Mutating an antibody Fv against a bacterial cation transporter

The target is a bacterial cation transporter, possibly a single domain of it: MNTATFKVEGMHCNGCAQIVRSLLEKKTGVRAAHVSFTDGATRILHDPESITEDQLAEAIEKAGYHVVEKA

The starting Fv, with VH and VL each numbered sequentially: VH: EVQLEESGPELVKPGASVKISCKASGYTNTGDIYNWLRQKPGQGLEWIGWVFDGLTNLNEKFKDKATLTADTSSSIVYMHLSSLTSDDNAVYFCTRNDKKSALKYWGEGTLLTVSS VL: DILMTQTPLSLPVSLGDQASISCRSSQSLLISSGDDVLEWYLQKPGQSPTLLIYKASNRASGVPDRFSGSGSGTDFTLKISRVEAEDLGVYYCFQAFSTTYTFGAGTKLEVK

Predicted complex (target, then binder):
């Protein structure tokens, strides 16, 4: 299990953070996600053999948000 | 062009329940969030809650009144209102976000009339 | 819940006047990006509301440049430089910053 850390932009409402969390937690290999609405800090506990950081970032982008930086 | 089509006006008796629908047409995105709002006659706007797939968030004021659901495959969202009284007389709007704002797209509203 | 206080509640104008509407929130709506999660809506008589301003100061697509939004944190202002007949209606400020979204009570812009 690894922790991926991102900064996410494009969250225009409080509900956006819950949506991003839900979409990530539905992915195979994701144990848990924490998404901060106010600063965009996103931390994901995942199995890197099941899902990579690039795939996690792609899922966020596909939902209409933007990954600004990786940790 | 995104359009939201709400179900038509409802006339119901006190104590009944109603299910209002909102069907989206045009393009959709994975992260689309639908909101329900109400506007009583001559009054302002109130937010009821939002729904995304199986996830909901309700205004505490409506926790015992409204239930929000979605059929993601058909792009239809629903609001079930229970134990209706004349206090529930209002126009009910559905909305959907865009990438920049919470309530970009609006339905035409569903008039609910609860009469004795 | 975040209380949104609009003033005035009624704003009678002559066409061509400048109009100014205030919205105060009981908590800061500012996020770390520097954006304020504050929107302005116009509801014309008999119609659904339409988005005018998002993130406190950005005009939505198709909104005339006579509309401008300003302010940050807890104090926000909507200005209309020259009111036209099509601008009449009720203006609402709206926040989606907290888990419970709230509107101001509305400001009715009407002809004197």
């Amino acid at each position: 299990m690894n922790t991926a850390t991102f900064k996410v932009e494009g969250m225009h409402c409080n509900g956006c953070a819950q949506i991003v969390r839900s979409l990530l937690e539905k992915k195979t290999g994701v144990r848990a996600a924490h998404v901060s609405f106010t600063d965009g800090a996103t931390r994901i506990l995942h199995d890197p053999e099941s899902i990579t950081e690039d795939q996690l970032a792609e899922a966020i982008e596909k939902a209409g948000y933007h990954v600004v930086e990786k940790a | 062009e995104v359009q939201l089509e709400e179900s038509g006006p409802e006339l119901v008796k006190p104590g009944a329940s109603v299910k209002i629908s909102c069907k989206a047409s045009g393009y959709t995105n994975t992260g689309d969030i639908y909101n329900w709002l109400r506007q009583k006659p001559g009054q302002g706007l109130e937010w009821i809650g939002w729904v995304f797939d199986g996830l909901t968030n309700l205004n505490e004021k409506f926790k015992d009144k409204a239930t929000l659901t979605a059929d993601t495959s058909s792009s239809i969202v629903y609001m079930h209102l229970s134990s209706l009284t004349s206090d529930d007389n209002a126009v009910y709007f559905c909305t959907r976000n865009d990438k920049k704002s919470a309530l970009k797209y609006w339905g035409e509203g569903t008039l609910l009339t609860v009469s004795s | 819940d975040i209380l949104m206080t609009q003033t005035p509640l009624s704003l009678p104008v002559s066409l061509g006047d400048q109009a100014s509407i205030s919205c105060r929130s009981s908590q800061s709506l500012l996020i770390s990006s520097g954006d304020d999660v504050l929107e302005w809506y116009l509801q014309k008589p008999g119609q659904s509301p339409t988005l005018l301003i998002y993130k406190a100061s950005n005009r939505a697509s198709g909104v005339p440049d006579r509309f401008s939004g300003s302010g940050s944190g807890t104090d926000f202002t909507l200005k209309i430089s020259r009111v036209e007949a099509e601008d009449l209606g009720v203006y609402y400020c709206f926040q989606a910053f907290s888990t419970t979204y709230t509107f101001g009570a509305g400001t009715k812009l009407e002809v004197k």

No experiment stands behind these structures or binding outcomes; all are computed predictions.

Problem: What would you expect VH F52Y, G54D and S101V with VL T99E to do to binding?

Solution: Probably strengthen it, the prediction says, so this mutant becomes the parent sequence. In CDR-H2, VH Asp54 takes over from VH Asp53 in a salt bridge to target Lys26. VH Tyr52 keeps target Ile19 but leaves Leu23, VH Val101 loses a backbone hydrogen bond to target His12, and VL Glu99 stays peripheral. A better-placed charge may help, though no mutation is tested alone.

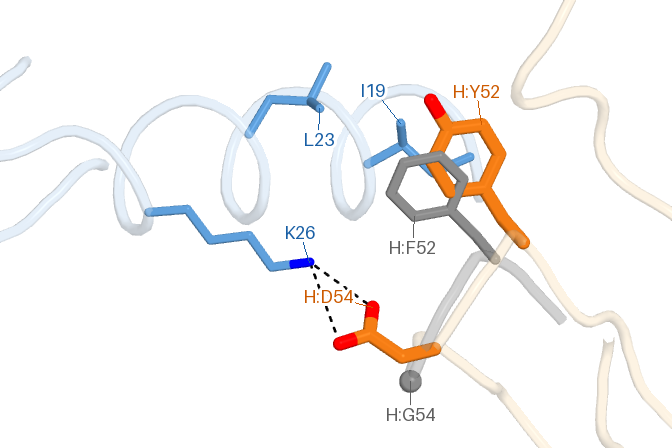
VH F52Y and G54D near target Ile19, Leu23 and Lys26, with old side chains gray, new ones orange and target residues blue. The close-ups each come from a single predicted structure, whose polar contacts are dashed; the description keeps to bonds found in a majority of the models.

Problem: Judge the VH K99Q and K100Q mutant: does binding drop?

Solution: No, predicted binding holds steady, and the parent sequence stays. In CDR-H3, VH 99 still hydrogen-bonds to target His12 through the backbone, and VH 100 still only grazes it. Neither positive charge seems necessary.

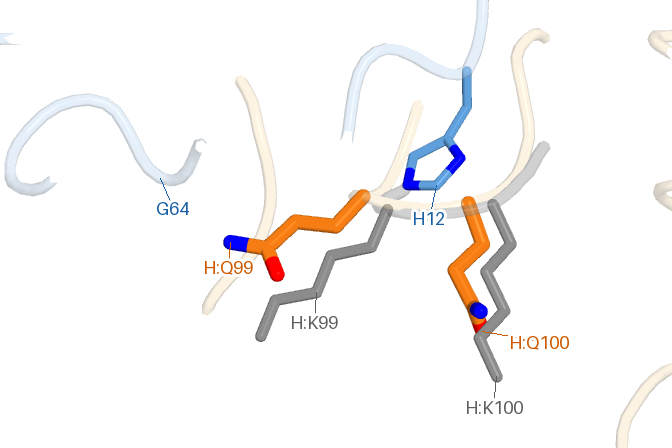
VH K99Q and K100Q near target His12 and Gly64.

Problem: Would VH L55W and N57S with VL A96I hurt how the binder sticks?

Solution: Yes, they are predicted to hurt badly and are discarded. In the parent sequence, VH Leu55 lies against target Gln18, Ile19 and Ser22, and VL Ala96 against target Cys13. Larger side chains might crowd both sites, but the mutant's placement is too uncertain to tell.

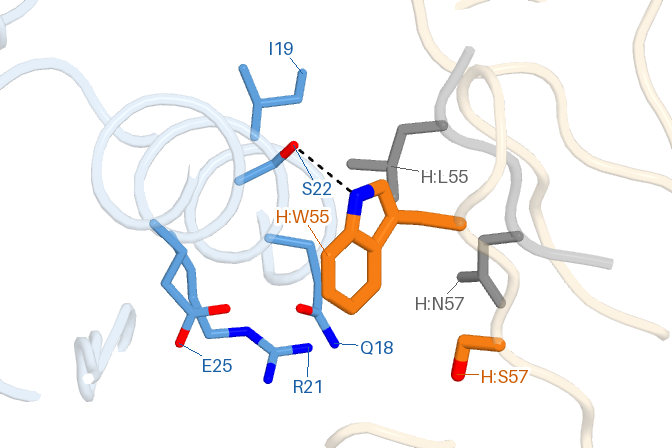
VH L55W and N57S near target Gln18, Ile19 and Ser22.

Problem: Do VH I33D and N57D with VL S32T strengthen the hold?

Solution: No, predicted binding gets much weaker, so the parent sequence stands. VL Thr32 preserves serine's hydrogen bonds to target Thr38, and VH 57 remains marginal. VH Asp33 puts a charge where isoleucine met the hydrophobic target Ile19, a plausible cost. VH Asn97 and Asp98 also lose hydrogen bonds to target His12.

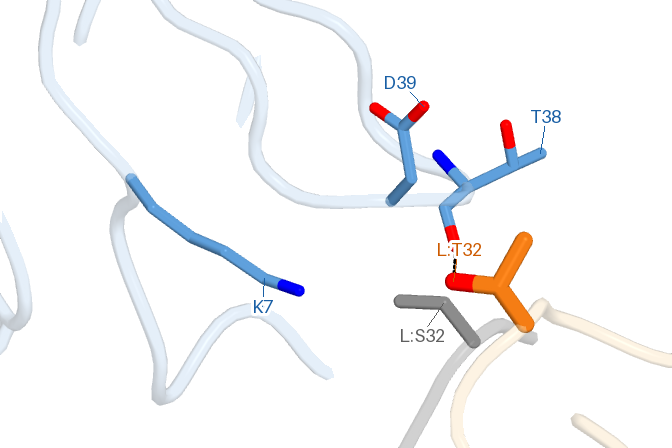
VL S32T near target Thr38 and Asp39.

Problem: Can I order VH K99I with VL Y101N without worrying about losing binding?

Solution: No, binding is expected to drop, and neither is kept. VH Ile99 retains the backbone bond to target His12. In CDR-L3, however, VL Tyr101 hydrogen-bonded to the backbone of target Gly15, and the shorter asparagine apparently cannot reach.

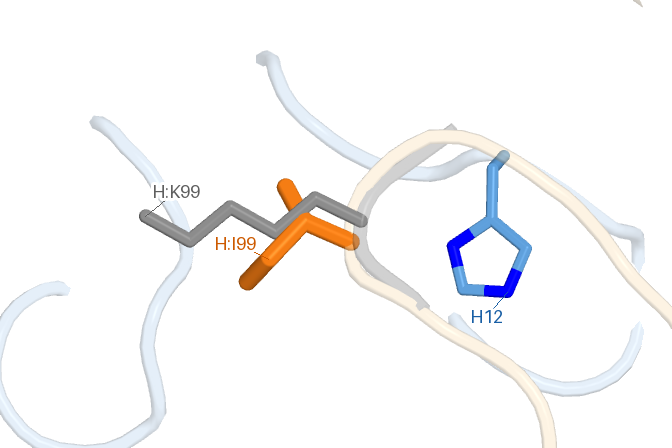
VH K99I beside target His12.

Problem: What should VL S98A, E99M and Y101W do to binding strength?

Solution: Probably weaken it, by prediction, so the parent sequence remains. VL Ala98 stays peripheral, VL Met99 gains contact with target Gln18, and VL Trp101 leans on target Cys13. The bond to target Gly15 disappears again, as do two from CDR-H3 to target His12. Added bulk seems a poor substitute for those bonds.

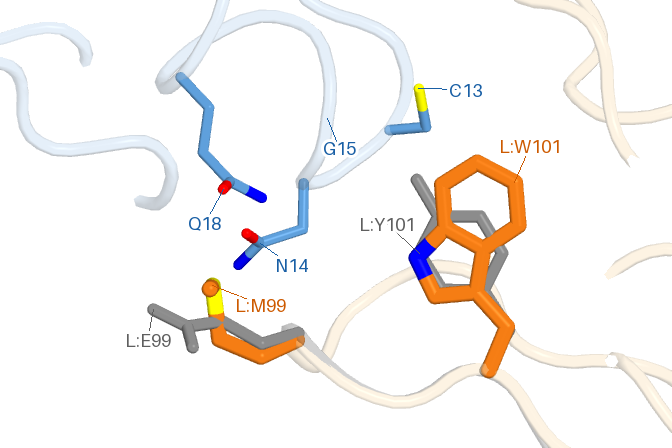
VL Y101W and E99M near target Cys13, Gly15 and Gln18.

Problem: Judge the VH Y52T and L55Y mutant: does binding fall?

Solution: Yes, it falls in the prediction, and the mutant is set aside. VH Thr52 still meets target Ile19, but VH Tyr55 keeps only target Gln18, giving up Ile19 and Ser22. New hydrogen bonds to target Ser22 and Ala63 accompany lost ones to His12. The ring may fit this helix less well than leucine.

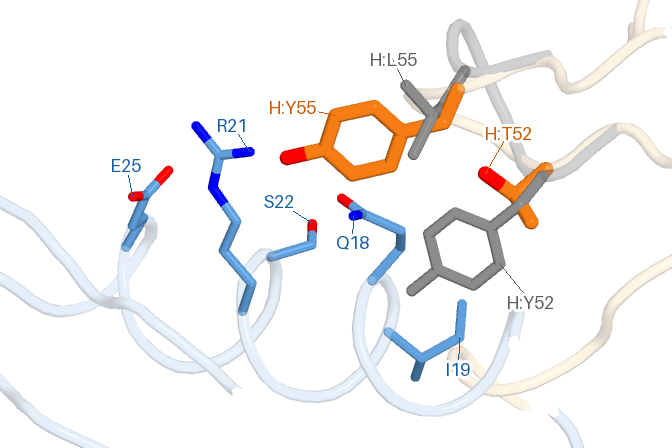
VH L55Y and Y52T near target Gln18, Ile19 and Ser22, with the old binder laid onto the new pose.

Problem: Would VH N97S and K99G with VL A96S hurt binding?

Solution: No, they are predicted to help, and this becomes the parent sequence. VH Ser97 and Gly99 retain hydrogen bonds to target His12, although VH Asp98 loses its own. VL Ser96 keeps alanine's contact with target Cys13 and backbone bond to Asn14. Small residues appear sufficient here, but the contacts do not explain the gain.

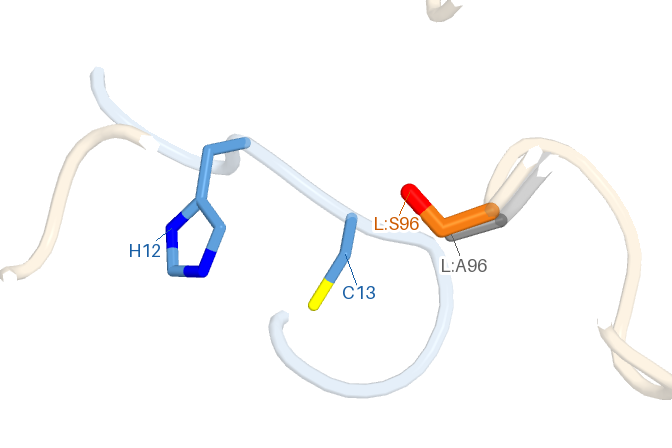
VL A96S near target His12 and Cys13.

Problem: Do VH L55H and A102T tighten the binder's grip?

Solution: No, modelled binding weakens, and both are dropped. VH His55 gains a hydrogen bond to target Lys26 but abandons target Ile19, while VH 102 still only skims the target. Hydrophobic contact with the helix may be worth more than the new polar bond.

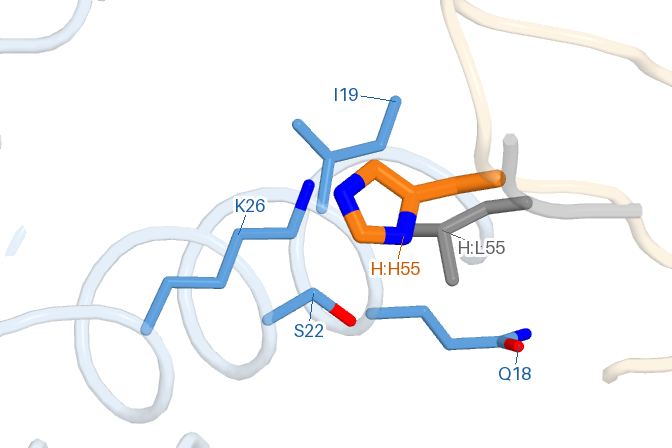
VH L55H near target Ile19, Ser22 and Lys26.

Problem: Can I order VH L55I and V101S without fear of losing binding?

Solution: Yes, binding is expected to improve, giving a new parent sequence. VH Ile55 keeps target Ile19 and Ser22 and adds Leu23, so its branched shape plausibly covers this helix face better. VH 101 returns to serine and still only brushes target His12, though its contribution cannot be separated.

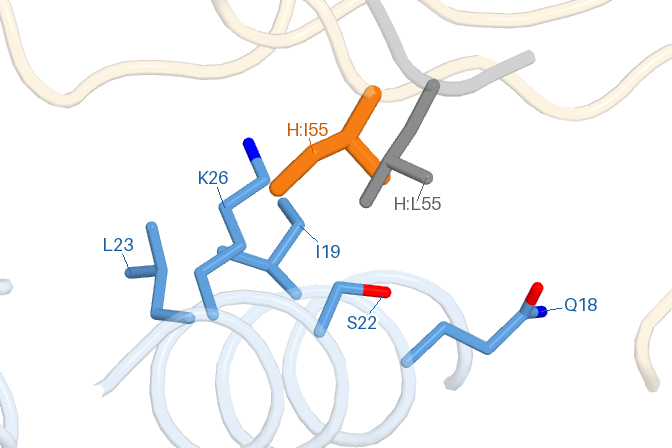
VH L55I near target Ile19, Ser22 and Leu23.

Problem: What would you expect from VH Y52L, D54A and G99M with VL I31L?

Solution: Much weaker predicted binding, so none is carried forward. VH Ala54 cannot form the salt bridge to target Lys26, and VH Leu52 trades target Leu23 for Gln18. VH Trp50 also loses target Ile19. This erosion along the helix likely outweighs the new contacts of VH Met99 with target Gly64 and Tyr65. VL Leu31 keeps isoleucine's partners.

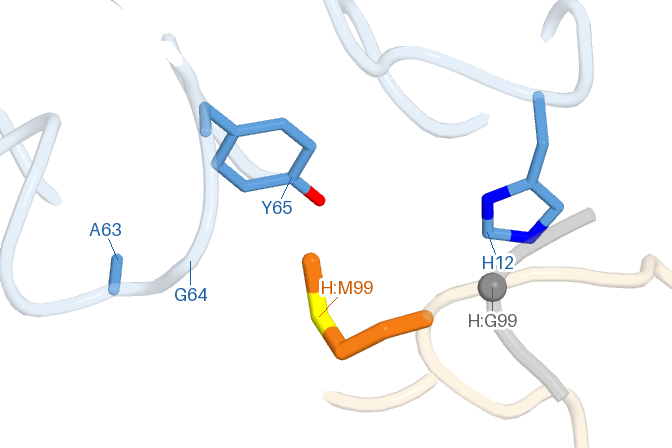
VH G99M near target His12, Gly64 and Tyr65.

Problem: Judge the VH N29S and G31T mutant: does binding decline?

Solution: No, computed binding is about the same, and the parent sequence stays. Neither CDR-H1 position has a lasting contact with the target before or after, which probably explains it.

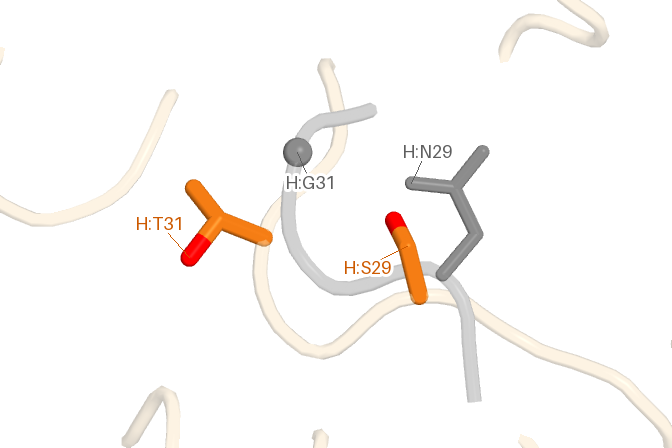
VH G31T and N29S, with no target residue close enough to draw.

Problem: Would VH D54G and S97R with VL F97L hurt binding?

Solution: Yes, they are predicted to hurt greatly and are not kept. VH Gly54 forfeits the salt bridge to target Lys26. VL Leu97 keeps target Phe37 and the backbone bond to Asn14 but loses Thr38. VH Arg97 reaches target Cys16, where serine only grazed His12. Any of these could contribute.

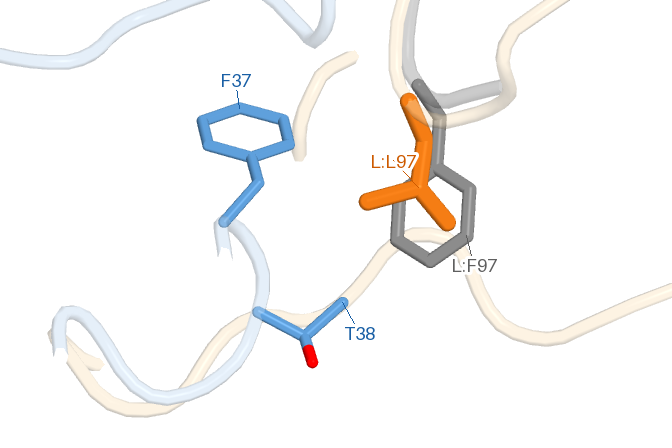
VL F97L near target Phe37 and Thr38.

Problem: Do VH N57L, S97K and S101W strengthen binding?

Solution: No, predicted binding is weaker, leaving the parent sequence in place. VH Leu57 and Trp101 lose the faint contacts of their predecessors. VH Lys97 reaches target Cys13, while VH Gly99 loses its bond to target His12. Larger residues may shift CDR-H3 against this target loop.

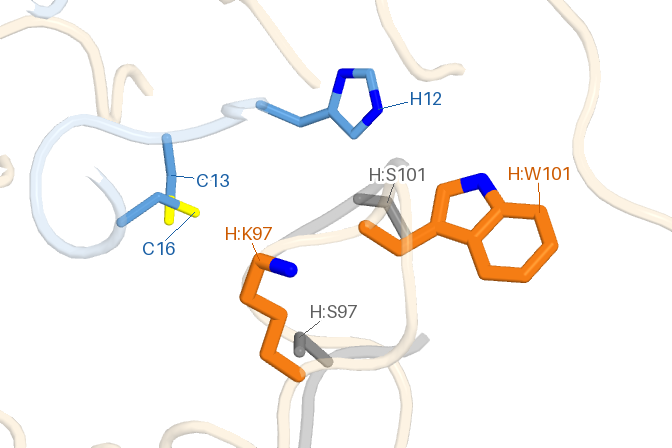
VH S97K and S101W near target His12, Cys13 and Cys16.

Problem: Can I order VH I55V and S101R with VL S32L without risking binding?

Solution: No, binding is expected to drop sharply, so these are discarded. The shorter VH Val55 loses target Ile19 and Leu23, and VH Arg101 finds no steady partner. Lacking a hydroxyl, VL Leu32 loses the side-chain hydrogen bond to the backbone of target Thr38. Both ends of the interface appear to suffer.

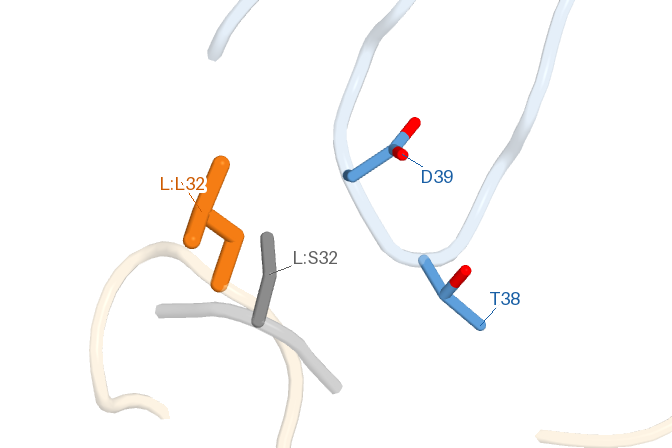
VL S32L near target Thr38 and Asp39.

The best design, predicted to bind far better than the start, carries VH F52Y, G54D, L55I, N97S and K99G with VL A96S and T99E: VH: EVQLEESGPELVKPGASVKISCKASGYTNTGDIYNWLRQKPGQGLEWIGWVYDDITNLNEKFKDKATLTADTSSSIVYMHLSSLTSDDNAVYFCTRSDGKSALKYWGEGTLLTVSS VL: DILMTQTPLSLPVSLGDQASISCRSSQSLLISSGDDVLEWYLQKPGQSPTLLIYKASNRASGVPDRFSGSGSGTDFTLKISRVEAEDLGVYYCFQSFSETYTFGAGTKLEVK

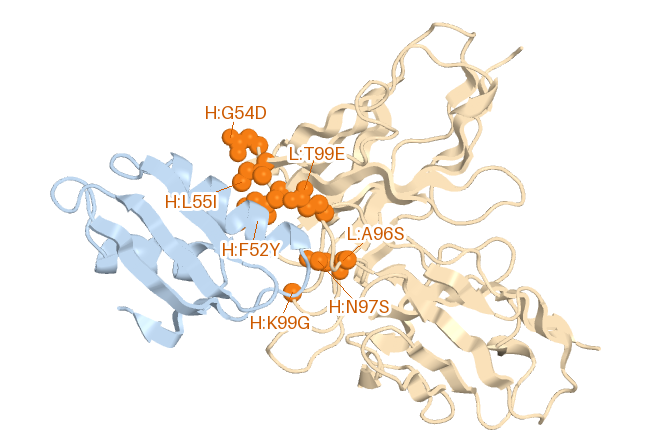
The final complex, with the target pale blue, the binder pale orange and side chains that differ from the start as orange spheres.

The predictions favor hydrophobic cover for the target helix around Ile19 and Leu23, supplied by VH Ile33, Trp50, Tyr52 and Ile55, with an acid at VH 54 facing target Lys26. Along the target's His12 to Gly15 stretch, they favor small residues at VH 97 and VL 96, backbone bonds from VH 99 and VL 96 and 97, and the hydroxyl of VL Tyr101. The target's Phe37 loop suits hydrophobic VL Ile31, Val37 and Phe97, with VL Ser32 bonding to target Thr38.

Because mutations came in groups, the cautions are inferences: avoid a charge at VH 33, rings or valine at VH 55, long basic residues at VH 97, and removing VH Asp54 or VL Tyr101.